A minibinder against a MaoC-like domain-containing protein

We start with a 66-residue minibinder that lays one strand along a sheet edge of its target, a MaoC-like domain-containing protein from Dietzia, and rests a helix against the helices next door. Every structure and outcome here is computed, and none comes from an experiment.

The target: MSSTQCSEFAERTIELSRQDLLDYARAAGDHNPIHLDDEAARALGLDGVIAHGMLTWARVLAEVADWAGGSHKIVRSEVRFANPVPVPMDGVATIVLSARVKDPDPETGYTTVMLTAKNDGAKIYGKAAVTVKP

The starting design: GPRTYRFTLSDGEEVTLVVANPKDVLTLRGFTFKFDAEDNTFSMEVPESLRDKDIDFEELFEKLAR

This is the structural model for those sequences.
């Protein structure tokens, strides 16, 4: 399925663990304690550790790439970060990803996918859109 | 001042990113990255020269963060 994305976007699930956050923090050099330390997060009014916004978006892009037939299909993206994704000490945070696939642009053939991502029923993004080539 | 980031795509190709204004807009080899801290908006446009290459976006974002 590497050449054409002409079907609906089937709902997908993304899971994030505390280990995923630790791995991302090391790789990115983003050691903000709200992603690593429950007490630091609570001092800022959160219930506990939350995922890095950019990590969640990278994982969403991977799902869109898989749907589109490869990461080379993605030509642009945009996201507004709205709500945090708490990640439990044991287990995973779950992001349920769905999308509305717009009709292709008749001039370019590009398709824009309008994404909705939910954690515990709450949207984690405002506008979230990815544009792919045929 | 400007910061330089290097990363390797899945096919072995090296991409160099230069961040001249890390809070607003970065353009490097056709990539456009925009981060608006007041609106919490991030956007990216992939250059045409790389649109036939697989890109590990998690790795890309890791390197942008550094």
């Amino acid at each position: 399925m590497s050449s054409t994305q002409c079907s609906e976007f089937a709902e997908r699930t993304i899971e994030l663990s505390r280990q995923d956050l630790l791995d991302y923090a090391r790789a990115a050099g983003d050691h903000n304690p709200i992603h690593l330390d429950d007490e630091a997060a609570r001092a800022l009014g959160l219930d506990g550790v939350i995922a890095h916004g950019m990590l969640t978006w990278a994982r969403v892009l991977a799902e869109v790439a898989d749907w589109a037939g490869g990461s080379h299909k993605i030509v642009r993206s945009e996201v507004r970060f709205a709500n945090p994704v708490p990640v439990p000490m044991d287990g995973v945070a779950t992001i349920v990803l769905s999308a509305r696939v717009k009709d292709p642009d008749p001039e370019t053939g590009y398709t824009t996918v309008m994404l909705t991502a939910k954690n515990d029923g709450a949207k984690i993004y405002g506008k979230a859109a990815v544009t792919v080539k045929p | 001042g400007p910061r330089t980031y290097r990363f390797t795509l899945s096919d072995g190709e090296e991409v160099t990113l230069v961040v001249a204004n890390p809070k607003d807009v970065l353009t490097l080899r056709g990539f456009t990255f925009k981060f608006d801290a007041e609106d919490n908006t991030f956007s990216m446009e992939v250059p045409e020269s790389l649109r036939d290459k697989d890109i590990d976006f998690e790795e890309l974002f890791e390197k942008l963060a550094r």

Binder N40, F42, M44 and V46 pair through their backbones with target F81, V79, S77 and V75. A binder loop then passes target S71 and H72. On the binder helix, F57 and F61 cover a hydrophobic patch around target L61, while binder E58 forms a salt bridge with target R59. Edits always name binder residues.

Round one is L17S+F57Y+L60I, and its predicted annotation is affinity-neutral. Binder positions 17 and 60 make no lasting target contact, and the tyrosine sits against target L61 and I74 as the phenylalanine did. We keep the starting design.

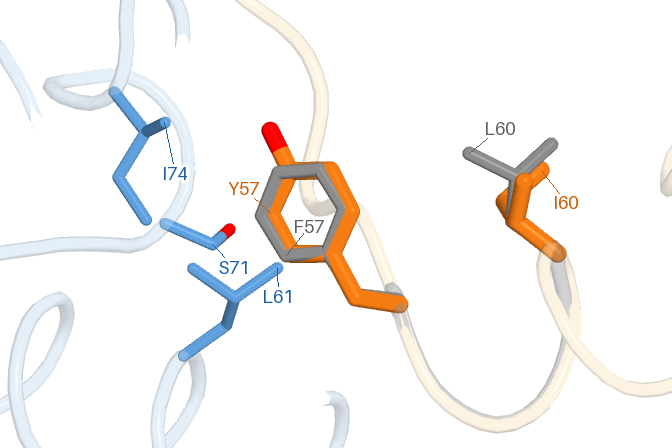
F57Y+L60I with target L61, S71 and I74, showing old side chains in gray, new ones in orange and target residues in blue. Throughout, dashed lines are the polar contacts of just the one model drawn; the description keeps to bonds found in a majority of the models.

Next we look at K53R+F57Y+F61M+E62Q. The predicted call is reduced binding. The variant cannot be placed reliably, but binder F61 had lain against target M54, W57, A58 and L61, and a flexible methionine may cover that surface less well than a ring.

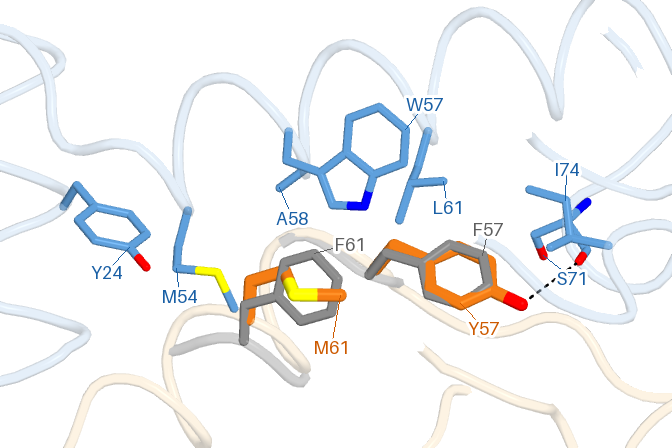
F61M and F57Y with target M54, W57, L61 and I74.

E45N+D54S+F57H+F61Q weakens predicted binding sharply. No dependable pose emerges. Both aromatic residues on the binder helix become polar, and binder D54 gives up the carboxylate that hydrogen-bonded to target S71 and H72, so there are several plausible causes.

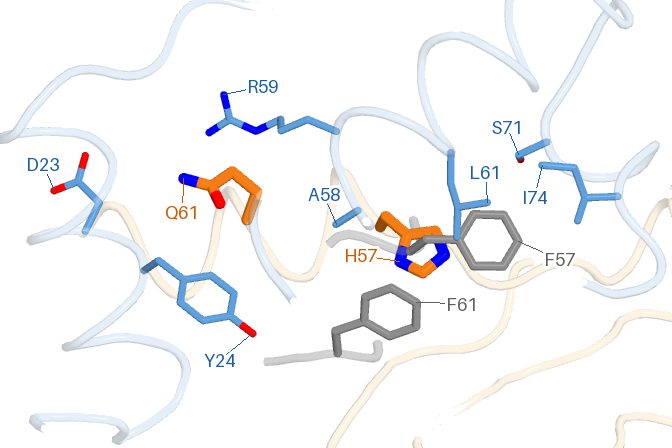
F61Q and F57H, laid onto the earlier pose, with target A58, L61 and I74.

What F42R+D54N+E58D+E62S does to modelled binding, relative to the running best, is reduce it. Binder F42 had reached from the strand to target M54, W57 and V79. The new placement is uncertain, but arginine would bring a charge into those hydrophobic surroundings.

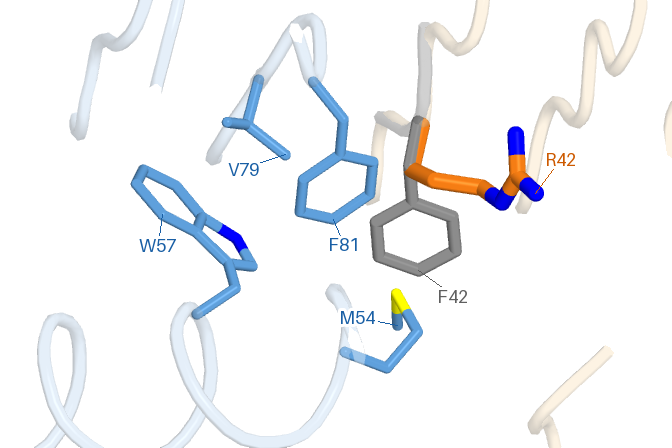
F42R with target M54, W57, V79 and F81.

The binder is changed by D39I+F42L+R51Q+E62P, and what follows for predicted binding is impairment. Without a trustworthy pose, we can only infer why: leucine offers target M54, W57 and V79 less surface than phenylalanine, and proline may disrupt the binder helix.

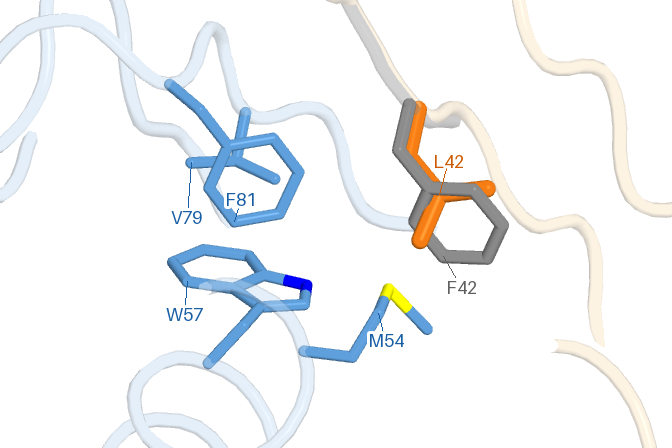
F42L with target M54, W57, V79 and F81.

For R51L+F57Y+E62A+R66N, the predicted annotation is affinity-enhancing. In the loop, binder L51 loses arginine's hydrogen bond to target Y110 but keeps its contacts with target V75 and K133. Binder Y57 still meets target L61 and I74. Binder A62 stays against target Y24, A27 and A28, adding a backbone hydrogen bond to that tyrosine, while binder N66 bonds to the backbone of target A28 instead of A27. Shedding charge beside nonpolar residues may help, though no edit is isolated. All four enter the running best.

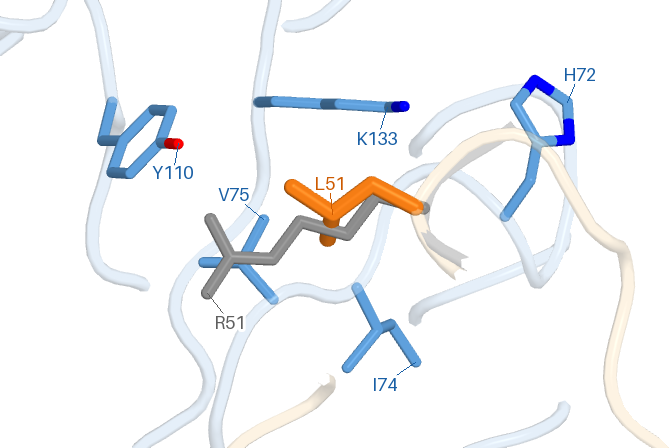
R51L with target H72, V75, Y110 and K133.

Now we look at T41Q+F61E, and the predicted call is greatly reduced binding. Binder T41 had leaned on target R80, but the likelier problem is a carboxylate where binder F61 met target M54, W57, A58 and L61. Burying charge is costly, although we have no reliable pose to inspect.

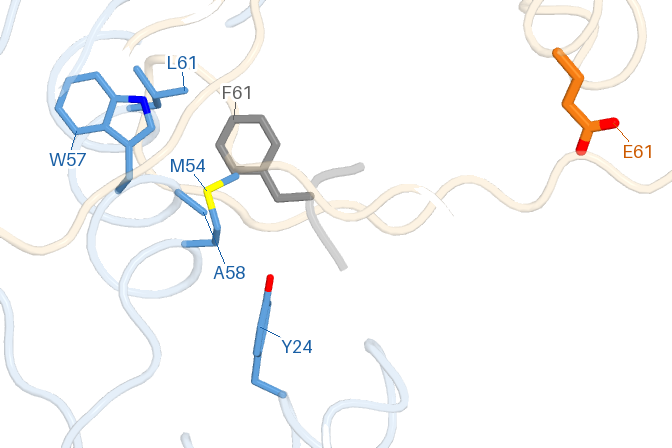
F61E, laid onto the earlier pose, with target M54, W57, A58 and L61.

K34R+D52Q+E58A weakens computed binding severely. Binder K34 had no lasting contact, and binder D52 only grazed target H72 and K133. Alanine cannot keep the salt bridge from binder E58 to target R59, but with the pose unresolved, we cannot assign the loss to that.

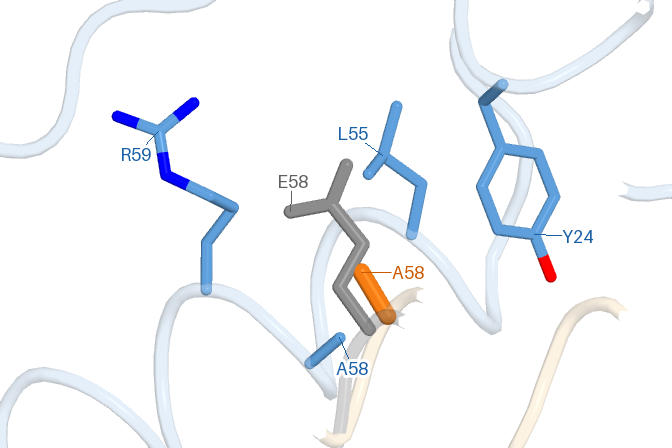
E58A with target Y24, L55, A58 and R59.

What L26I+D52Q+E58A does to predicted binding is reduce it greatly. Binder L26 sits on a strand without steady target contact, and again the complex is uncertain. This round and the previous one remove the same two acidic side chains, and neither separates their effects.

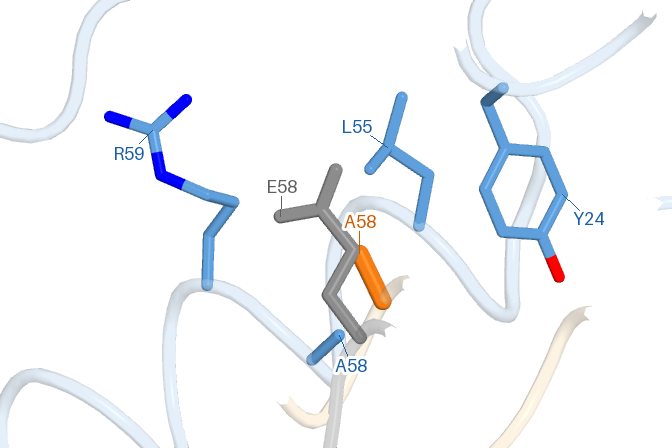
E58A beside target Y24, L55, A58 and R59.

We change the binder by T41E+M44L+A62L, and what follows is a large predicted impairment. No clear placement results. Binder M44 had paired with target S77, and binder A62 had fitted against target Y24, A27 and A28. Leucine's branched shape may suit either site poorly.

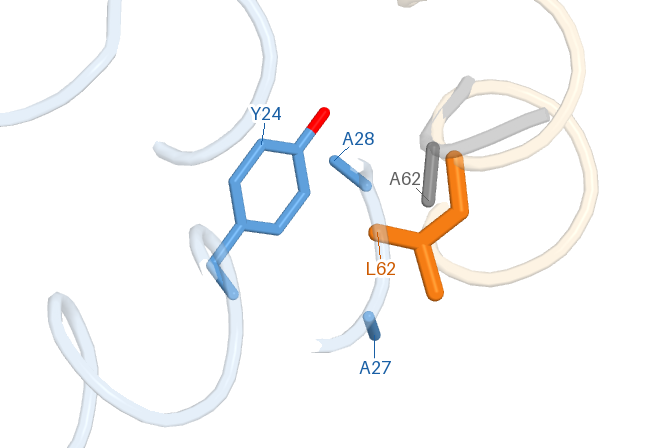
A62L with target Y24, A27 and A28.

The predicted annotation for L17S+E59A is affinity-enhancing. Neither binder position, one on a strand and one on the helix, touches the target steadily before or after. Elsewhere, binder A65 settles against target A28, while binder A62 and N66 lose their backbone hydrogen bonds to the target. These contacts do not explain the gain. Both edits carry forward.

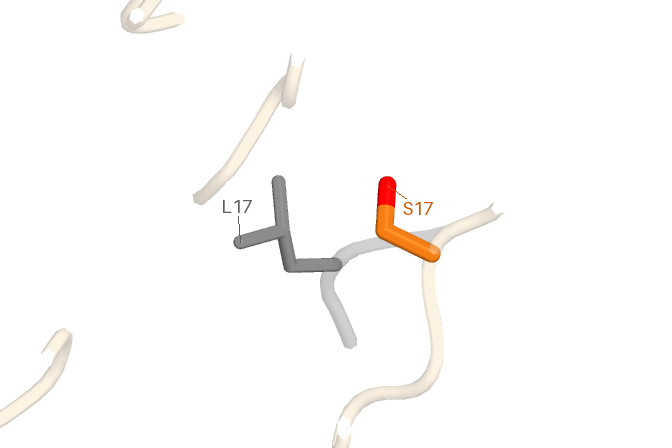
L17S, with the old binder laid onto the new pose and no target residue near enough to draw.

Turning to N40L+M44L+E58I, the predicted call is much weaker binding. Both leucines preserve their backbone pairing, but binder position 40 loses an additional hydrogen bond to target F81, and binder F42 comes away from target W57 and V79. Binder I58 still touches target Y24, L55 and A58, without the salt bridge. A less well seated strand may account for part of the loss.

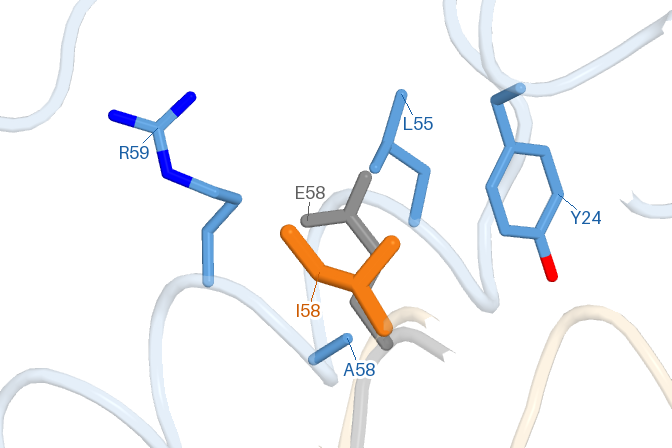
E58I with target Y24, L55, A58 and R59.

P22G+D52Q+E58A improves predicted binding. Binder G22, like the proline, makes no steady contact, and binder A58 retains only target Y24. The loop trades partners: binder Q52 and K53 now pair with the backbones of target H72 and S71, while binder L51 lets go of target V75 and K133. So the salt bridge is dispensable here. D52Q+E58A fared badly twice before, and the difference may lie in the accompanying edit or the L17S+E59A background. All three edits join the running best.

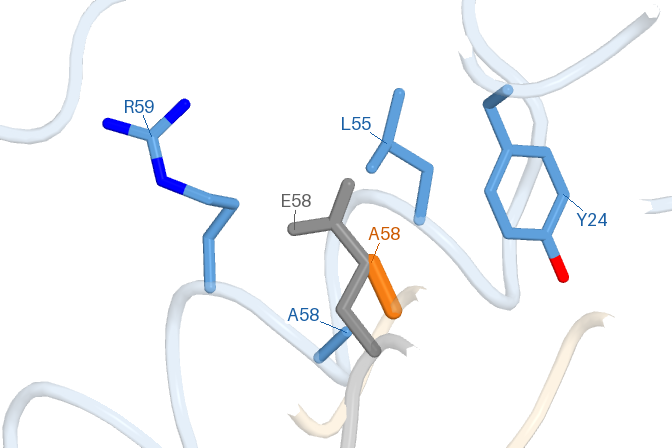
E58A near target Y24, L55, A58 and R59.

What N40Y+Y57W+F61M+N66W does to expected binding is reduce it steeply. Binder Y57 had come to lie against target A58, L61 and A62, with a hydrogen bond to target S71. Tryptophan may be too bulky there, and the ring of binder F61 is gone too, but no firm pose lets us check.

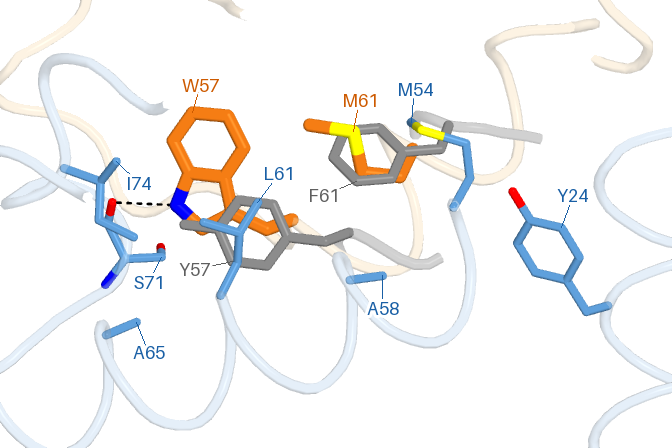
Y57W and F61M with target M54, A58, L61 and S71.

The binder is changed by V18T+L26I+L50A, and what follows is a predicted enhancement. The two strand positions make no steady target contact, and alanine removes the light touch of binder L50 on target S71 and H72. Binder L51 now rests against target H72 and K133. The backbone of binder Q52 gains a hydrogen bond to target S71, while binder K53 and Y57 lose theirs. Perhaps the smaller residue lets the loop resettle. We keep all three edits.

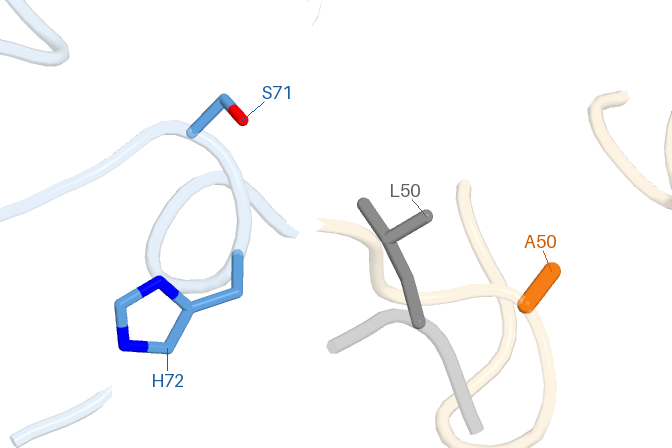
L50A with target S71 and H72.

For M44L+E45D+L51R+A62L, the predicted annotation is strongly affinity-reducing. The pose is unresolved. Binder E45, which lay against target R76, is shortened, and binder position 51 becomes positive beside target K133, which may repel it. M44L and A62L also recur from an earlier loss.

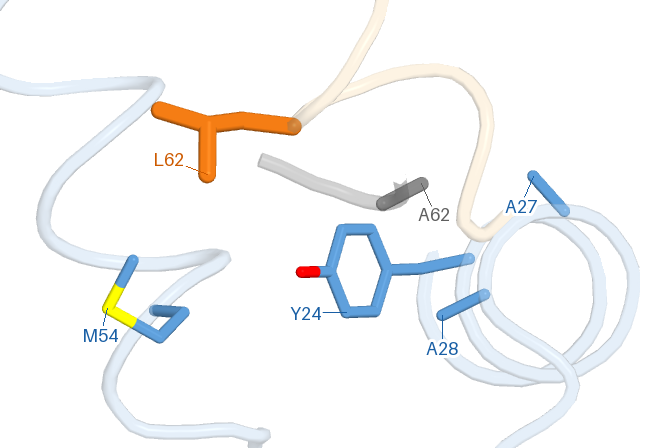
A62L, laid onto the earlier pose, with target Y24, A27, A28 and M54.

We look at F35Y+E45A+F61S, and the predicted call is far weaker binding. Binder F35 had touched target M54, and binder E45 target R76. The variant has no convincing placement, but a small, polar serine would probably leave bare the hydrophobic patch that binder F61 covered.

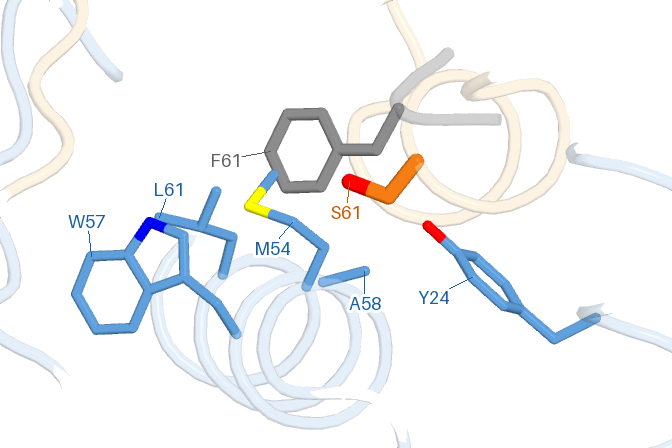
F61S with target M54, W57, A58 and L61.

M44V+V46Y+Q52N+F61V weakens modelled binding greatly. Again only the old contacts can guide us. Tyrosine may crowd the spot where binder V46 met target V75, and valine at binder position 61, though hydrophobic, lacks the reach of phenylalanine.

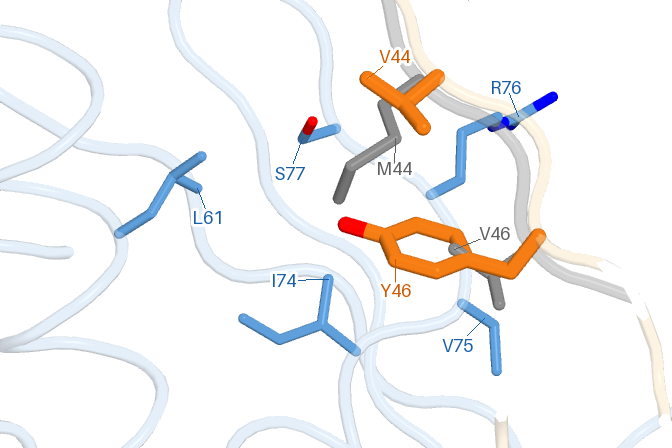
V46Y and M44V with target I74, V75, R76 and S77.

What K53L+D54S+Y57F+N66L does to predicted binding, relative to the running best, is reduce it sharply. Binder F57 still lies on target A58, L61 and S71, and binder position 66 remains peripheral. The loop, however, loosens. Binder positions 53 and 54 now only brush the target, binder L51 leaves target H72, and binder Q52 loses its backbone bonds to target S71 and H72. That release is the likeliest explanation.

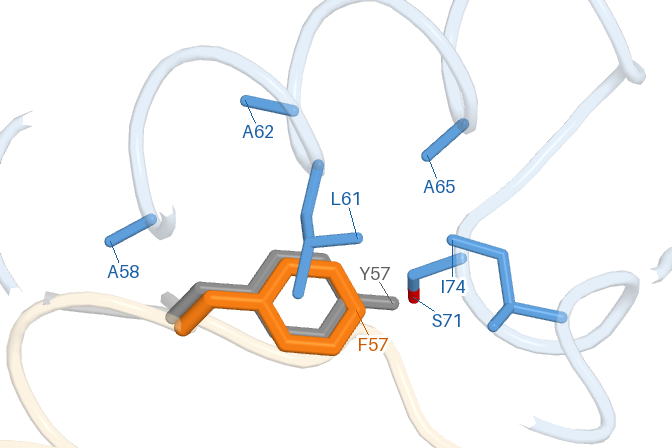
Y57F with target A58, L61, A62, S71 and I74.

The best design overall is the one reached with V18T+L26I+L50A, and it is predicted to bind far better than the start. It carries L17S+V18T+P22G+L26I+L50A+R51L+D52Q+F57Y+E58A+E59A+E62A+R66N.

Its sequence: GPRTYRFTLSDGEEVTSTVANGKDVITLRGFTFKFDAEDNTFSMEVPESALQKDIDYAALFAKLAN

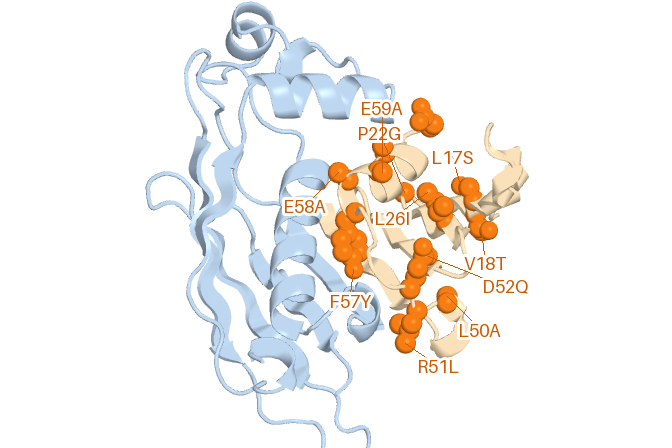
The final complex, with the target in pale blue, the binder in pale orange and side chains that differ from the start as orange spheres.

So what does this target want? Edits always came in groups, so each preference is an inference. The predictions favor a binder strand paired along target V75 to F81, keeping binder N40, M44 and a compact V46. They favor phenylalanines at binder positions 42 and 61, sharing the hydrophobic surface at target M54 and W57. On the binder helix, they favor an aromatic ring at 57, here tyrosine, against target L61, and accept alanines at 58, 62 and 65 facing target Y24, A27 and A28. They also favor a loop whose backbone hydrogen-bonds to target S71 and H72, with a nonpolar binder L51 alongside.

The predictions argue against replacing binder F42, M44 or F61, against leucine or proline at binder position 62, and against loosening that loop. Binder positions outside the interface deserve attention as well, since edits there can improve predicted binding without making any steady target contact themselves.